# Mutations at a nanobody interface with the mRNA interferase YoeB

The target is YoeB from the Parcubacteria group, an mRNA interferase, and the sequence used may represent one domain of the protein. The site combines an N-terminal strand, a short loop and the neighbouring helices, presenting exposed backbone alongside aromatic and charged side chains.

Target sequence: MTVYYHPHFQRSWRRLDRQIRERVEEKVALFRRDPFHIRLDTHRLHGKLKRFWSFSVDGRYRILFEFLDKTKTEAVFLDVGDHRIYR

Starting nanobody (VHH): DVQLVESGGGLVQPGGSLRLSCAASGFTISTYGTGWFRQAPGKEREFIGAISGGGGSTYYADSEQGRFTISRDNSKNTLYLQMNSLRPEDTAVYYCAKPMVSDQDNFRENNFGYWGQGTLVTVSS

In silico complex, binder last:
């Protein structure tokens, strides 16, 4: 799995505490091996965000992303944070 | 805390050589990938090359013409950029950087989350 990072993701990532950035690294490594691993709770969003997906970093934080191809071999990470990423 | 400190910049004549150093702290360079970028006056920051974590594979920008070599010294936690056959067009601030997530094989600037302050290289007669 190849991951690309949107500038907005980078800005949000920079605001995270070190502990959360470490969890992001662990969960991104898991996502690259198996984007639908049960611990990620990966799901497609609804409504105006229906092109987008999210997966869990921990109980509070998630990553907002989009698959770039039908075979789901490439993704772009758009944002990371709590519930506010869905705005 | 992650820090990256570049050094070794200075004034050099065309055709000369210079070795830049990047002292890293807060992470182990043998575990994480690290890369070199530069920014010439009035231009966008551009990727030069990177060395991967683990095995230490090196990658260079497609525009790189074999004049630059990236290496590291794990005992000093230090990354190097050896620059040879320098030209006035190489005049820039040179930065080292660490990715947000380790083991990246795409080296877009947006993958890098930690940056040094840079060291100035001036190539002039």
């Amino acid at each position: 799995m190849t991951v690309y990072y949107h500038p907005h993701f980078q800005r949000s990532w920079r605001r995270l505490d070190r502990q959360i950035r470490e969890r992001v690294e662990e969960k991104v490594a898991l996502f690259r091996r198996d984007p639908f691993h049960i611990r990620l709770d990966t799901h497609r969003l609804h409504g105006k965000l229906k092109r987008f997906w999210s997966f869990s970093v921990d109980g509070r934080y998630r990553i907002l992303f989009e698959f770039l191809d039908k075979t789901k071999t490439e993704a772009v990470f758009l944002d990371v944070g709590d519930h506010r990423i869905y705005r | 805390d992650v820090q990256l400190v570049e050094s070794g910049g200075g004034l050099v004549q065309p055709g000369g050589s210079l070795r830049l150093s990047c002292a890293a702290s807060g992470f182990t360079i043998s575990t994480y990938g690290t890369g070199w970028f530069r920014q010439a006056p009035g231009k966008e920051r551009e990727f030069i090359g990177a060395i991967s974590g683990g095995g230490g594979s090196t990658y260079y920008a497609d525009s790189e013409q074999g004049r630059f070599t990236i290496s590291r010294d794990n005992s000093k936690n230090t990354l190097y950029l050896q620059m040879n056959s320098l030209r006035p067009e190489d005049t820039a601030v040179y930065y080292c950087a660490k990715p947000m997530v380790s083991d990246q094989d795409n080296f877009r600037e947006n993958n890098f989350g930690y940056w040094g302050q840079g060291t100035l290289v001036t190539v002039s007669s």

Numbering runs sequentially along each chain and follows no antibody scheme. All structures and outcomes here come from computational prediction, and none has been measured in an experiment.

The starting binder engages the site mainly through its third complementarity-determining region (CDR3). Its Met100 lies against target Tyr5, Phe9, Gln10 and Trp13, while its Val101 meets target Glu25 and Val28. From CDR1, binder Tyr32 also touches Glu25. Each variant is compared with the working design, the best so far, which is initially the starting sequence. Mutated positions lie in CDR3 unless stated otherwise.

## R108K+Y114Q

The R108K+Y114Q variant is predicted to bind far worse and is set aside. In the starting binder, Arg108 rests on target Tyr4 and Tyr114 on target Trp13. Both mutations remove flat groups suited to aromatic surfaces, which may explain the loss, but the variant cannot be placed reliably on the target.

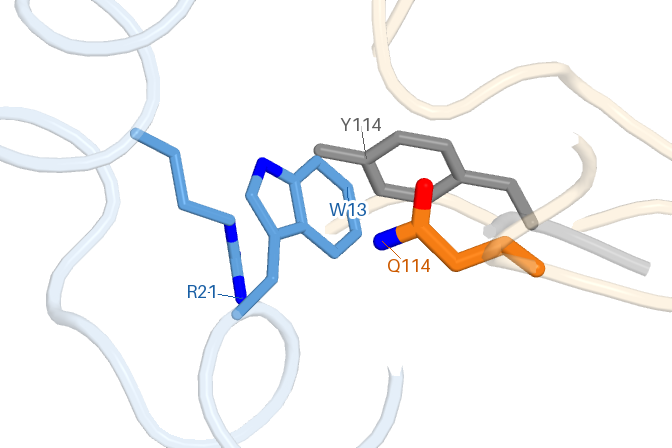
Y114Q is shown with the old side chain in gray, the new one in orange, and target Trp13 and Arg21 in blue. In every panel, a dashed line is a polar contact in that particular model; the text counts only contacts that most of the models share.

## V101F+S102K

V101F+S102K is predicted to be beneficial and becomes the working design. Where valine reaches only target Glu25 and Val28, Phe101 also meets Tyr5, Phe9, Trp13 and Val24, suggesting that the ring fills a largely hydrophobic pocket. Binder Lys102 gives up serine's side-chain hydrogen bond to Glu25 but keeps the backbone one. Binder Gln104 and Asp105 gain hydrogen bonds to target Tyr5 and Thr2, respectively. This variant alone cannot divide the credit between the mutations.

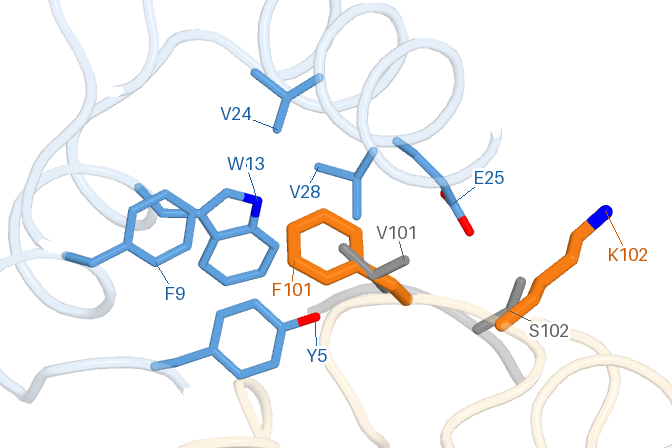
V101F+S102K is shown among target Tyr5, Phe9, Trp13, Val24, Glu25 and Val28.

## N111S+Y114E

With N111S+Y114E, the nanobody is predicted to bind better, and both mutations are carried forward. Ser111 touches target Tyr5 as asparagine does. Glu114 exchanges tyrosine's packing on target Trp13 for salt bridges to Arg14 and Arg21, plausibly a better match for this basic patch. Binder Asp105 shifts its hydrogen bond from target Thr2 to the Val3 backbone, while the bonds from binder Gln104 to target Tyr5 and binder Asn110 to target Gln10 disappear.

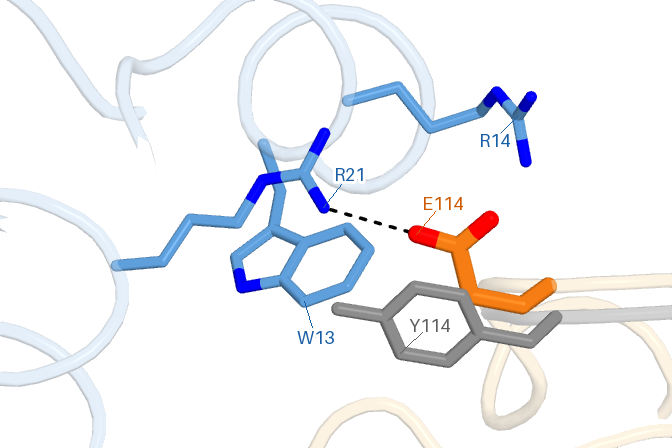
Y114E appears beside target Trp13, Arg14 and Arg21.

## K102Q+D105F

K102Q+D105F is predicted to be deleterious and is not kept. Gln102 only grazes target Glu25, without the earlier backbone hydrogen bond. Phe105 finds no lasting contact, whereas aspartate touches target Thr2, bonds to the Val3 backbone and forms a salt bridge with Arg32. Binder Asp103 takes over that bridge, apparently without making up for the lost polar contacts.

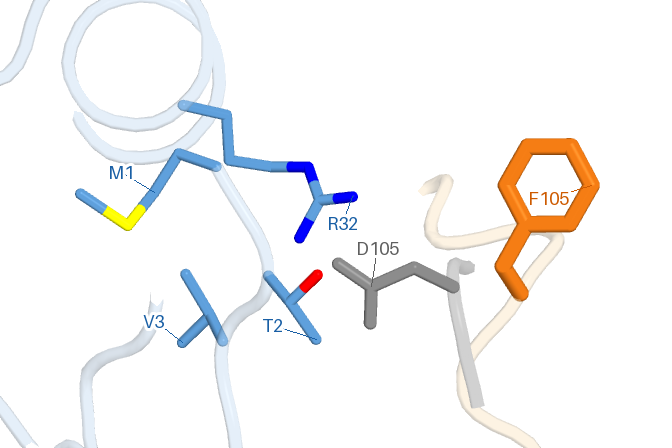
D105F is drawn with target Met1, Thr2, Val3 and Arg32.

## M100L+D105Q

The M100L+D105Q variant is predicted to bind worse, so the working design stands. Leu100 retains target Tyr5 and Trp13 but loses Phe9 and Gln10, perhaps because a branched chain lacks methionine's flexible reach. Gln105 trades the salt bridge to target Arg32 for a hydrogen bond and packing, and bonds to the backbone of Met1 and Val3. Either mutation could carry the cost.

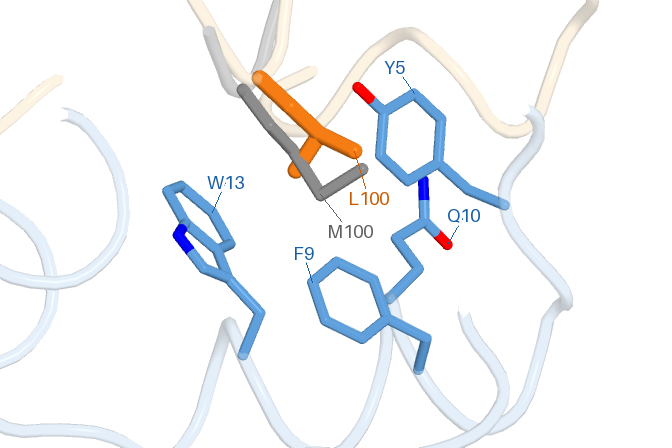
M100L is shown against target Tyr5, Phe9, Gln10 and Trp13.

## D103S+N106G

D103S+N106G is predicted to be neutral and is not adopted. Binder Asp103 has only a marginal contact with target Arg32 to lose, but Gly106 gives up asparagine's hydrogen bond to the target Val3 backbone and its packing on Tyr4. Binder Asp105 and Ser111 also lose strand contacts. New packing of binder Glu114 on target Trp13, and of framework Trp115 on target Arg14, may compensate.

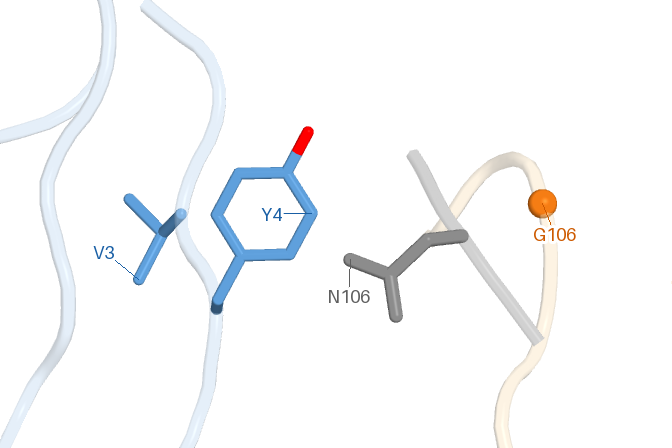
N106G appears next to target Val3 and Tyr4.

## Q104K+E114W

With Q104K+E114W, binding is predicted to be worse, and the pair is dropped. Binder Gln104 has no stable contact, and lysine merely brushes target Arg32. Trp114 lies against target Trp13 and Arg21 but cannot form glutamate's salt bridges, which suggests that charge serves this patch better than bulk. Binder Arg108 and Ser111 also lose their packing on the strand.

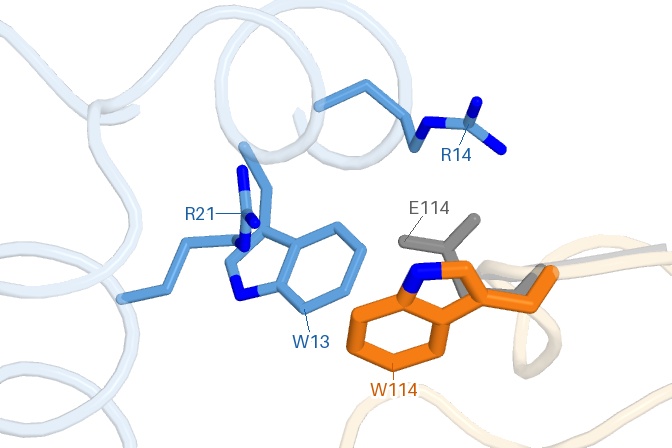
E114W is drawn with target Trp13, Arg14 and Arg21.

## Y32N+K102Y

Y32N+K102Y is predicted to be strongly deleterious and is discarded. Both binder positions normally hold target Glu25: Tyr32 in CDR1 through packing and a hydrogen bond, and Lys102 through its backbone. Asparagine may be too short to substitute for tyrosine, but the modelled complex is too uncertain to show what either new residue does.

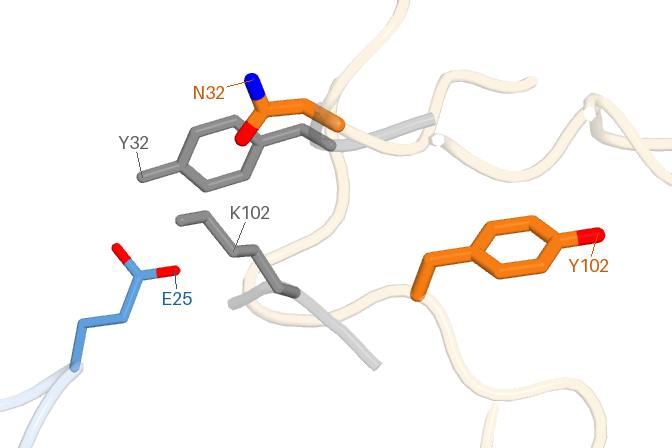
Y32N+K102Y is laid onto the earlier design's pose beside target Glu25.

## M100T

On its own, M100T is predicted to bind far worse, so methionine stays. No dependable arrangement emerges for the variant. Threonine is short, branched and polar, and probably cannot span the surface that Met100 covers across target Tyr5, Phe9, Gln10 and Trp13. This reading agrees with the reduced reach of leucine.

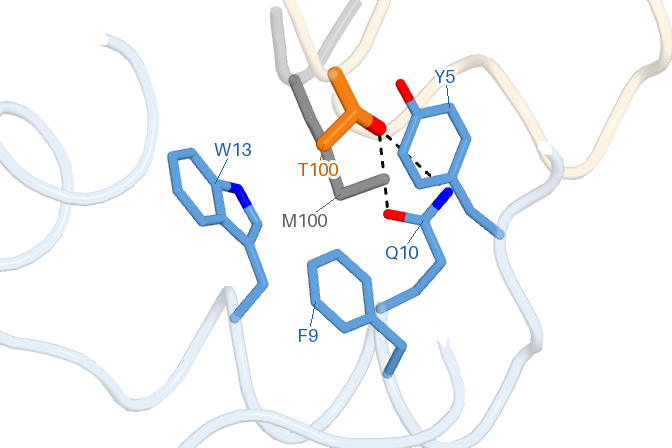
M100T is shown with target Tyr5, Phe9, Gln10 and Trp13.

## R108P

R108P is predicted to be beneficial and enters the working design. Arginine contacts target Tyr4, while Pro108 contacts both Tyr4 and Tyr5. Its compact ring suits aromatic faces and may also steady the loop. Binder Asn110 gains packing on target Gln10, and Glu114 on target Trp13. Binder Asp105 loses its contacts with target Thr2, Val3 and Arg32, which therefore seem dispensable in this setting.

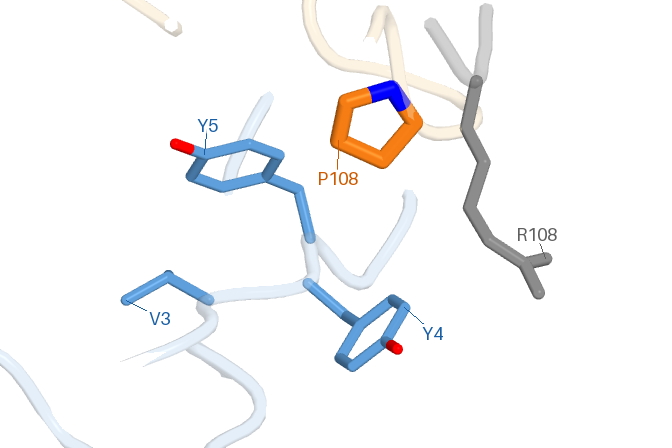
R108P appears alongside target Val3, Tyr4 and Tyr5.

## Y32N+N110S

The Y32N+N110S variant is predicted to bind much worse and is not retained. In CDR1, Asn32 loses tyrosine's hydrogen bond and packing with target Glu25. Ser110 keeps asparagine's contacts with target Tyr5 and bonds to Gln10 through its backbone, but no longer packs against Pro7 or Gln10. Binder Pro108 also leaves Tyr5. Both smaller side chains may fit less closely.

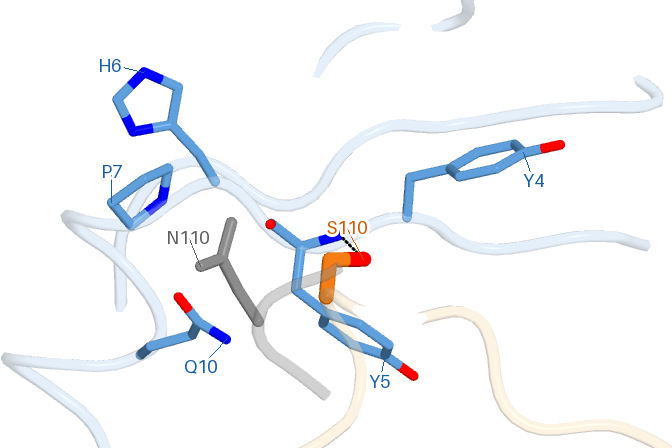
N110S is drawn with target Tyr4, Tyr5, His6, Pro7 and Gln10.

## F101L+N110T

For F101L+N110T, the prediction is far worse binding, and the working design is unchanged. Leu101 still meets target Tyr5, Glu25 and Val28 but misses Phe9, Trp13 and Val24, consistent with an underfilled pocket. Thr110 preserves the hydrogen bond to the target Tyr5 backbone but loses Gln10, and binder Pro108 slips off Tyr5.

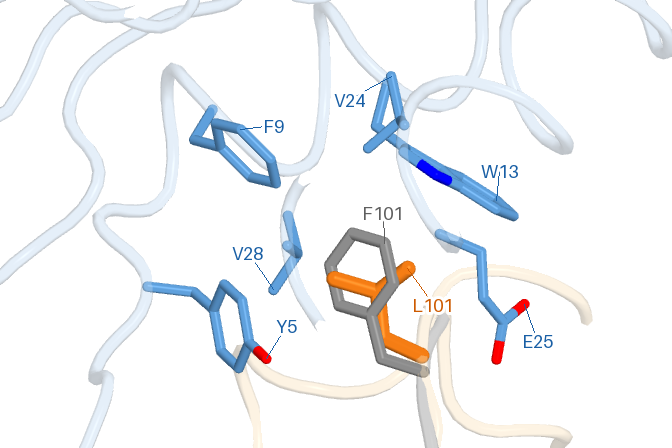
F101L is shown among target Tyr5, Phe9, Trp13, Val24, Glu25 and Val28.

## P108N

P108N is predicted to be deleterious, so proline remains. Asn108 makes no persistent contact where proline covers target Tyr4 and Tyr5. Binder Asn110 and Ser111 also lose packing on target Gln10 and Tyr5, respectively, supporting the inference that proline helps to position its neighbours.

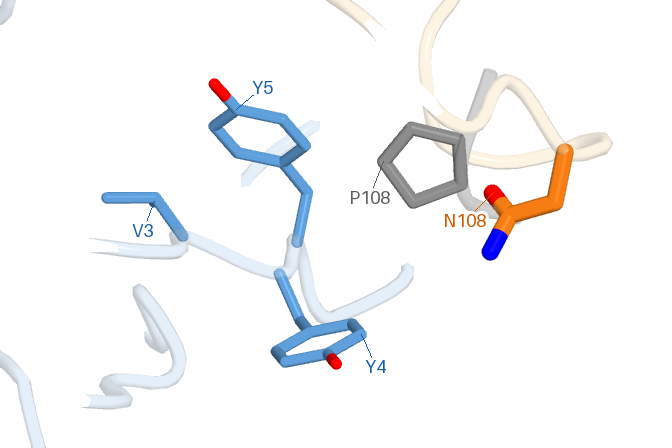
P108N appears beside target Val3, Tyr4 and Tyr5.

## K102S+S111N

K102S+S111N, which restores two starting residues, is predicted to bind far worse and is set aside. Local contacts do not explain this: Ser102 adds a side-chain hydrogen bond to target Glu25, and Asn111 still touches target Tyr5. The losses lie elsewhere, as binder Phe101, Pro108 and Asn110 lose packing on target Trp13, Tyr5 and Gln10, respectively. One or both mutations may alter how the loop sits.

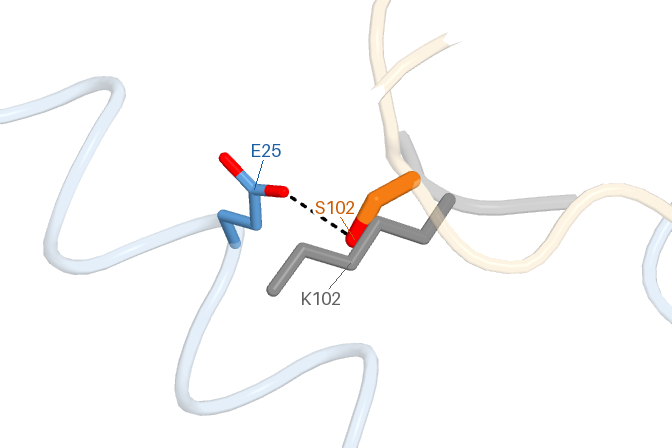
K102S is drawn next to target Glu25.

## F101Y+E109T

F101Y+E109T is predicted to be strongly deleterious and is not carried forward. Binder Glu109 only skims target Tyr5, whereas Phe101 occupies the hydrophobic pocket. An added hydroxyl could be hard to accommodate there, although the variant has no reliable placement and the two effects cannot be separated.

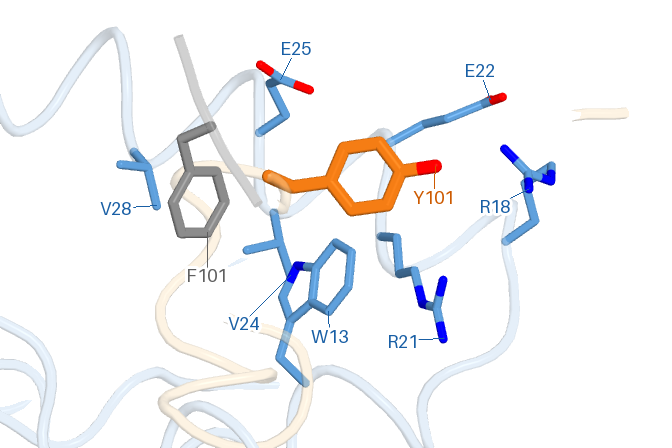
F101Y is laid onto the earlier design's pose with target Trp13, Arg18, Arg21, Glu22, Val24, Glu25 and Val28.

## F101R

The F101R variant is predicted to bind far worse, and phenylalanine is kept. The prediction settles on no credible complex. Arginine would bring a charge among target Tyr5, Phe9, Trp13, Val24 and Val28, and nearby Glu25 apparently cannot offset the cost of burying it and losing the ring.

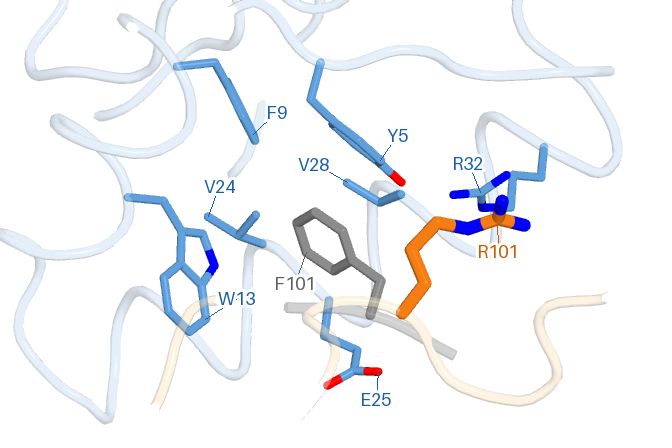
F101R is laid onto the earlier design's pose with target Tyr5, Phe9, Trp13, Val24, Glu25, Val28 and Arg32.

## M100L+D103L

With M100L+D103L, the nanobody is predicted to bind much worse, and neither mutation is kept. Its position on the target is unresolved. Leu100 may again cover less of the aromatic surface than methionine, while Leu103 removes a negative charge in glancing contact with target Arg32 and could add to the penalty.

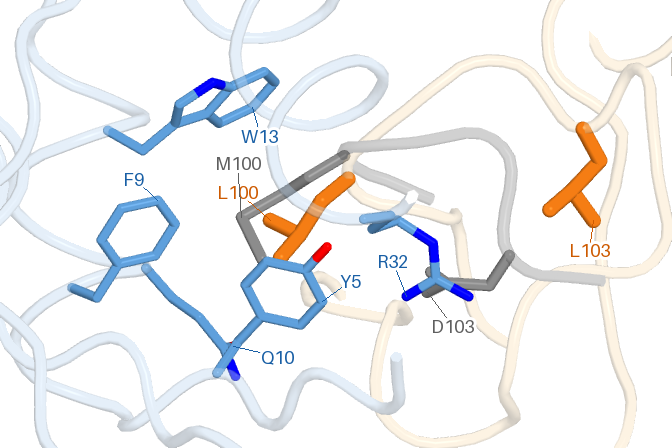
M100L+D103L is shown with target Tyr5, Phe9, Gln10, Trp13 and Arg32.

## N110D

N110D is predicted to be strongly deleterious, so asparagine stays. Like serine, Asp110 keeps the contacts with target Tyr5 and makes a backbone hydrogen bond to Gln10, but loses packing on Pro7 and Gln10. Binder Pro108 again leaves Tyr5. Because aspartate and asparagine are nearly the same size, the result suggests that the neutral amide itself matters.

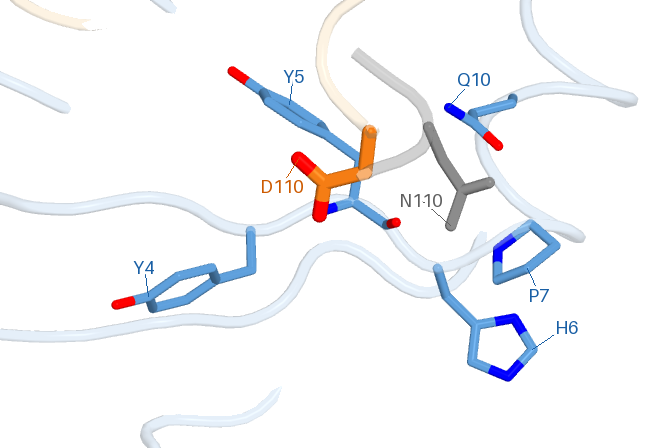
N110D appears with target Tyr4, Tyr5, His6, Pro7 and Gln10.

## F101Y+G113M

The F101Y+G113M variant is predicted to bind far worse and is discarded. No trustworthy geometry is available for its contacts. Tyrosine again adds a polar group to the ring that fills the pocket, and methionine may disturb the backbone shape that lets binder Gly113 hydrogen-bond to target Arg14. Either could be responsible.

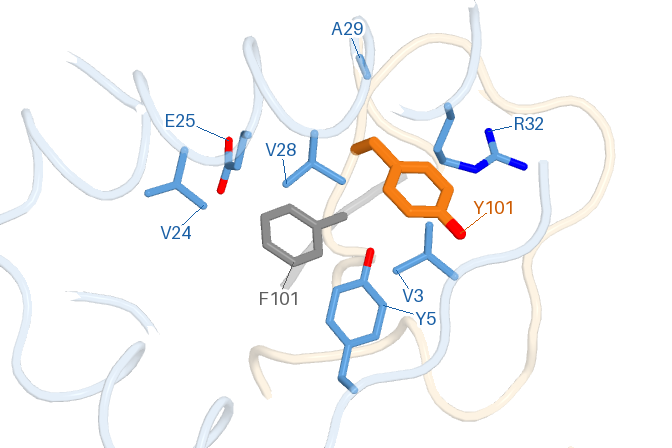
F101Y is drawn with target Val3, Tyr5, Val24, Glu25, Val28, Ala29 and Arg32.

## V101F+S102K+R108P+N111S+Y114E

The best design overall carries V101F+S102K+R108P+N111S+Y114E. It is predicted to bind far better than the starting nanobody, and its interface is modelled with confidence.

Final sequence: DVQLVESGGGLVQPGGSLRLSCAASGFTISTYGTGWFRQAPGKEREFIGAISGGGGSTYYADSEQGRFTISRDNSKNTLYLQMNSLRPEDTAVYYCAKPMFKDQDNFPENSFGEWGQGTLVTVSS

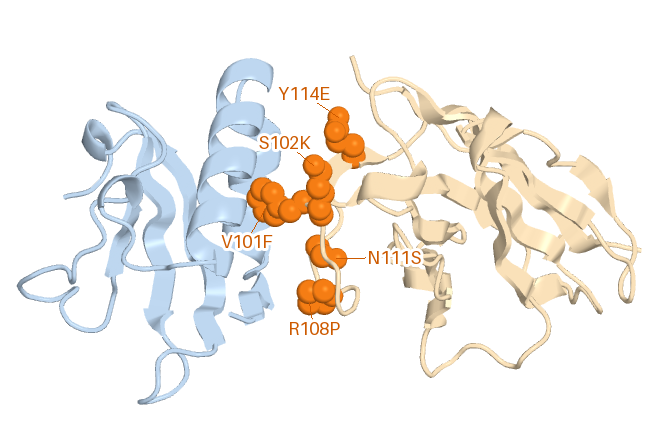
The whole final complex is shown with the target in pale blue, the binder in pale orange and the side chains that differ from the start as orange spheres.

## What YoeB wants from a binder

The predictions favor a hydrophobic centre formed by binder Met100 and Phe101. A long, flexible side chain at 100 spans target Tyr5, Phe9, Gln10 and Trp13, while a nonpolar aromatic ring at 101 links the same aromatic residues to Val24 and Val28. Along the target's strand and the adjoining helix, they favor proline at binder position 108, against Tyr4 and Tyr5, and asparagine at 110, bonded to the Tyr5 backbone and resting on Pro7 and Gln10.

Polar contacts surround this centre. Binder Tyr32 and the backbone of Lys102 hold target Glu25, and the backbones of binder Phe112 and Gly113 bond to target Gln10 and Arg14. Acidic side chains appear to suit the basic patch, where binder Glu114 pairs with target Arg21 and framework Asp1 with target Arg18. Lys102 and Ser111 are favored together over the starting residues, although their separate roles are unresolved. Binder positions 103 and 106 tolerate a joint change to smaller residues.

The predictions argue against shorter, branched residues at binder position 100, a positive charge at 101, asparagine at 108 and a negative charge at 110. Paired mutations also cast doubt on leucine or tyrosine at 101, serine or threonine at 110, and asparagine in place of binder Tyr32. At the centre of this interface, even chemically conservative substitutions can carry a large predicted cost.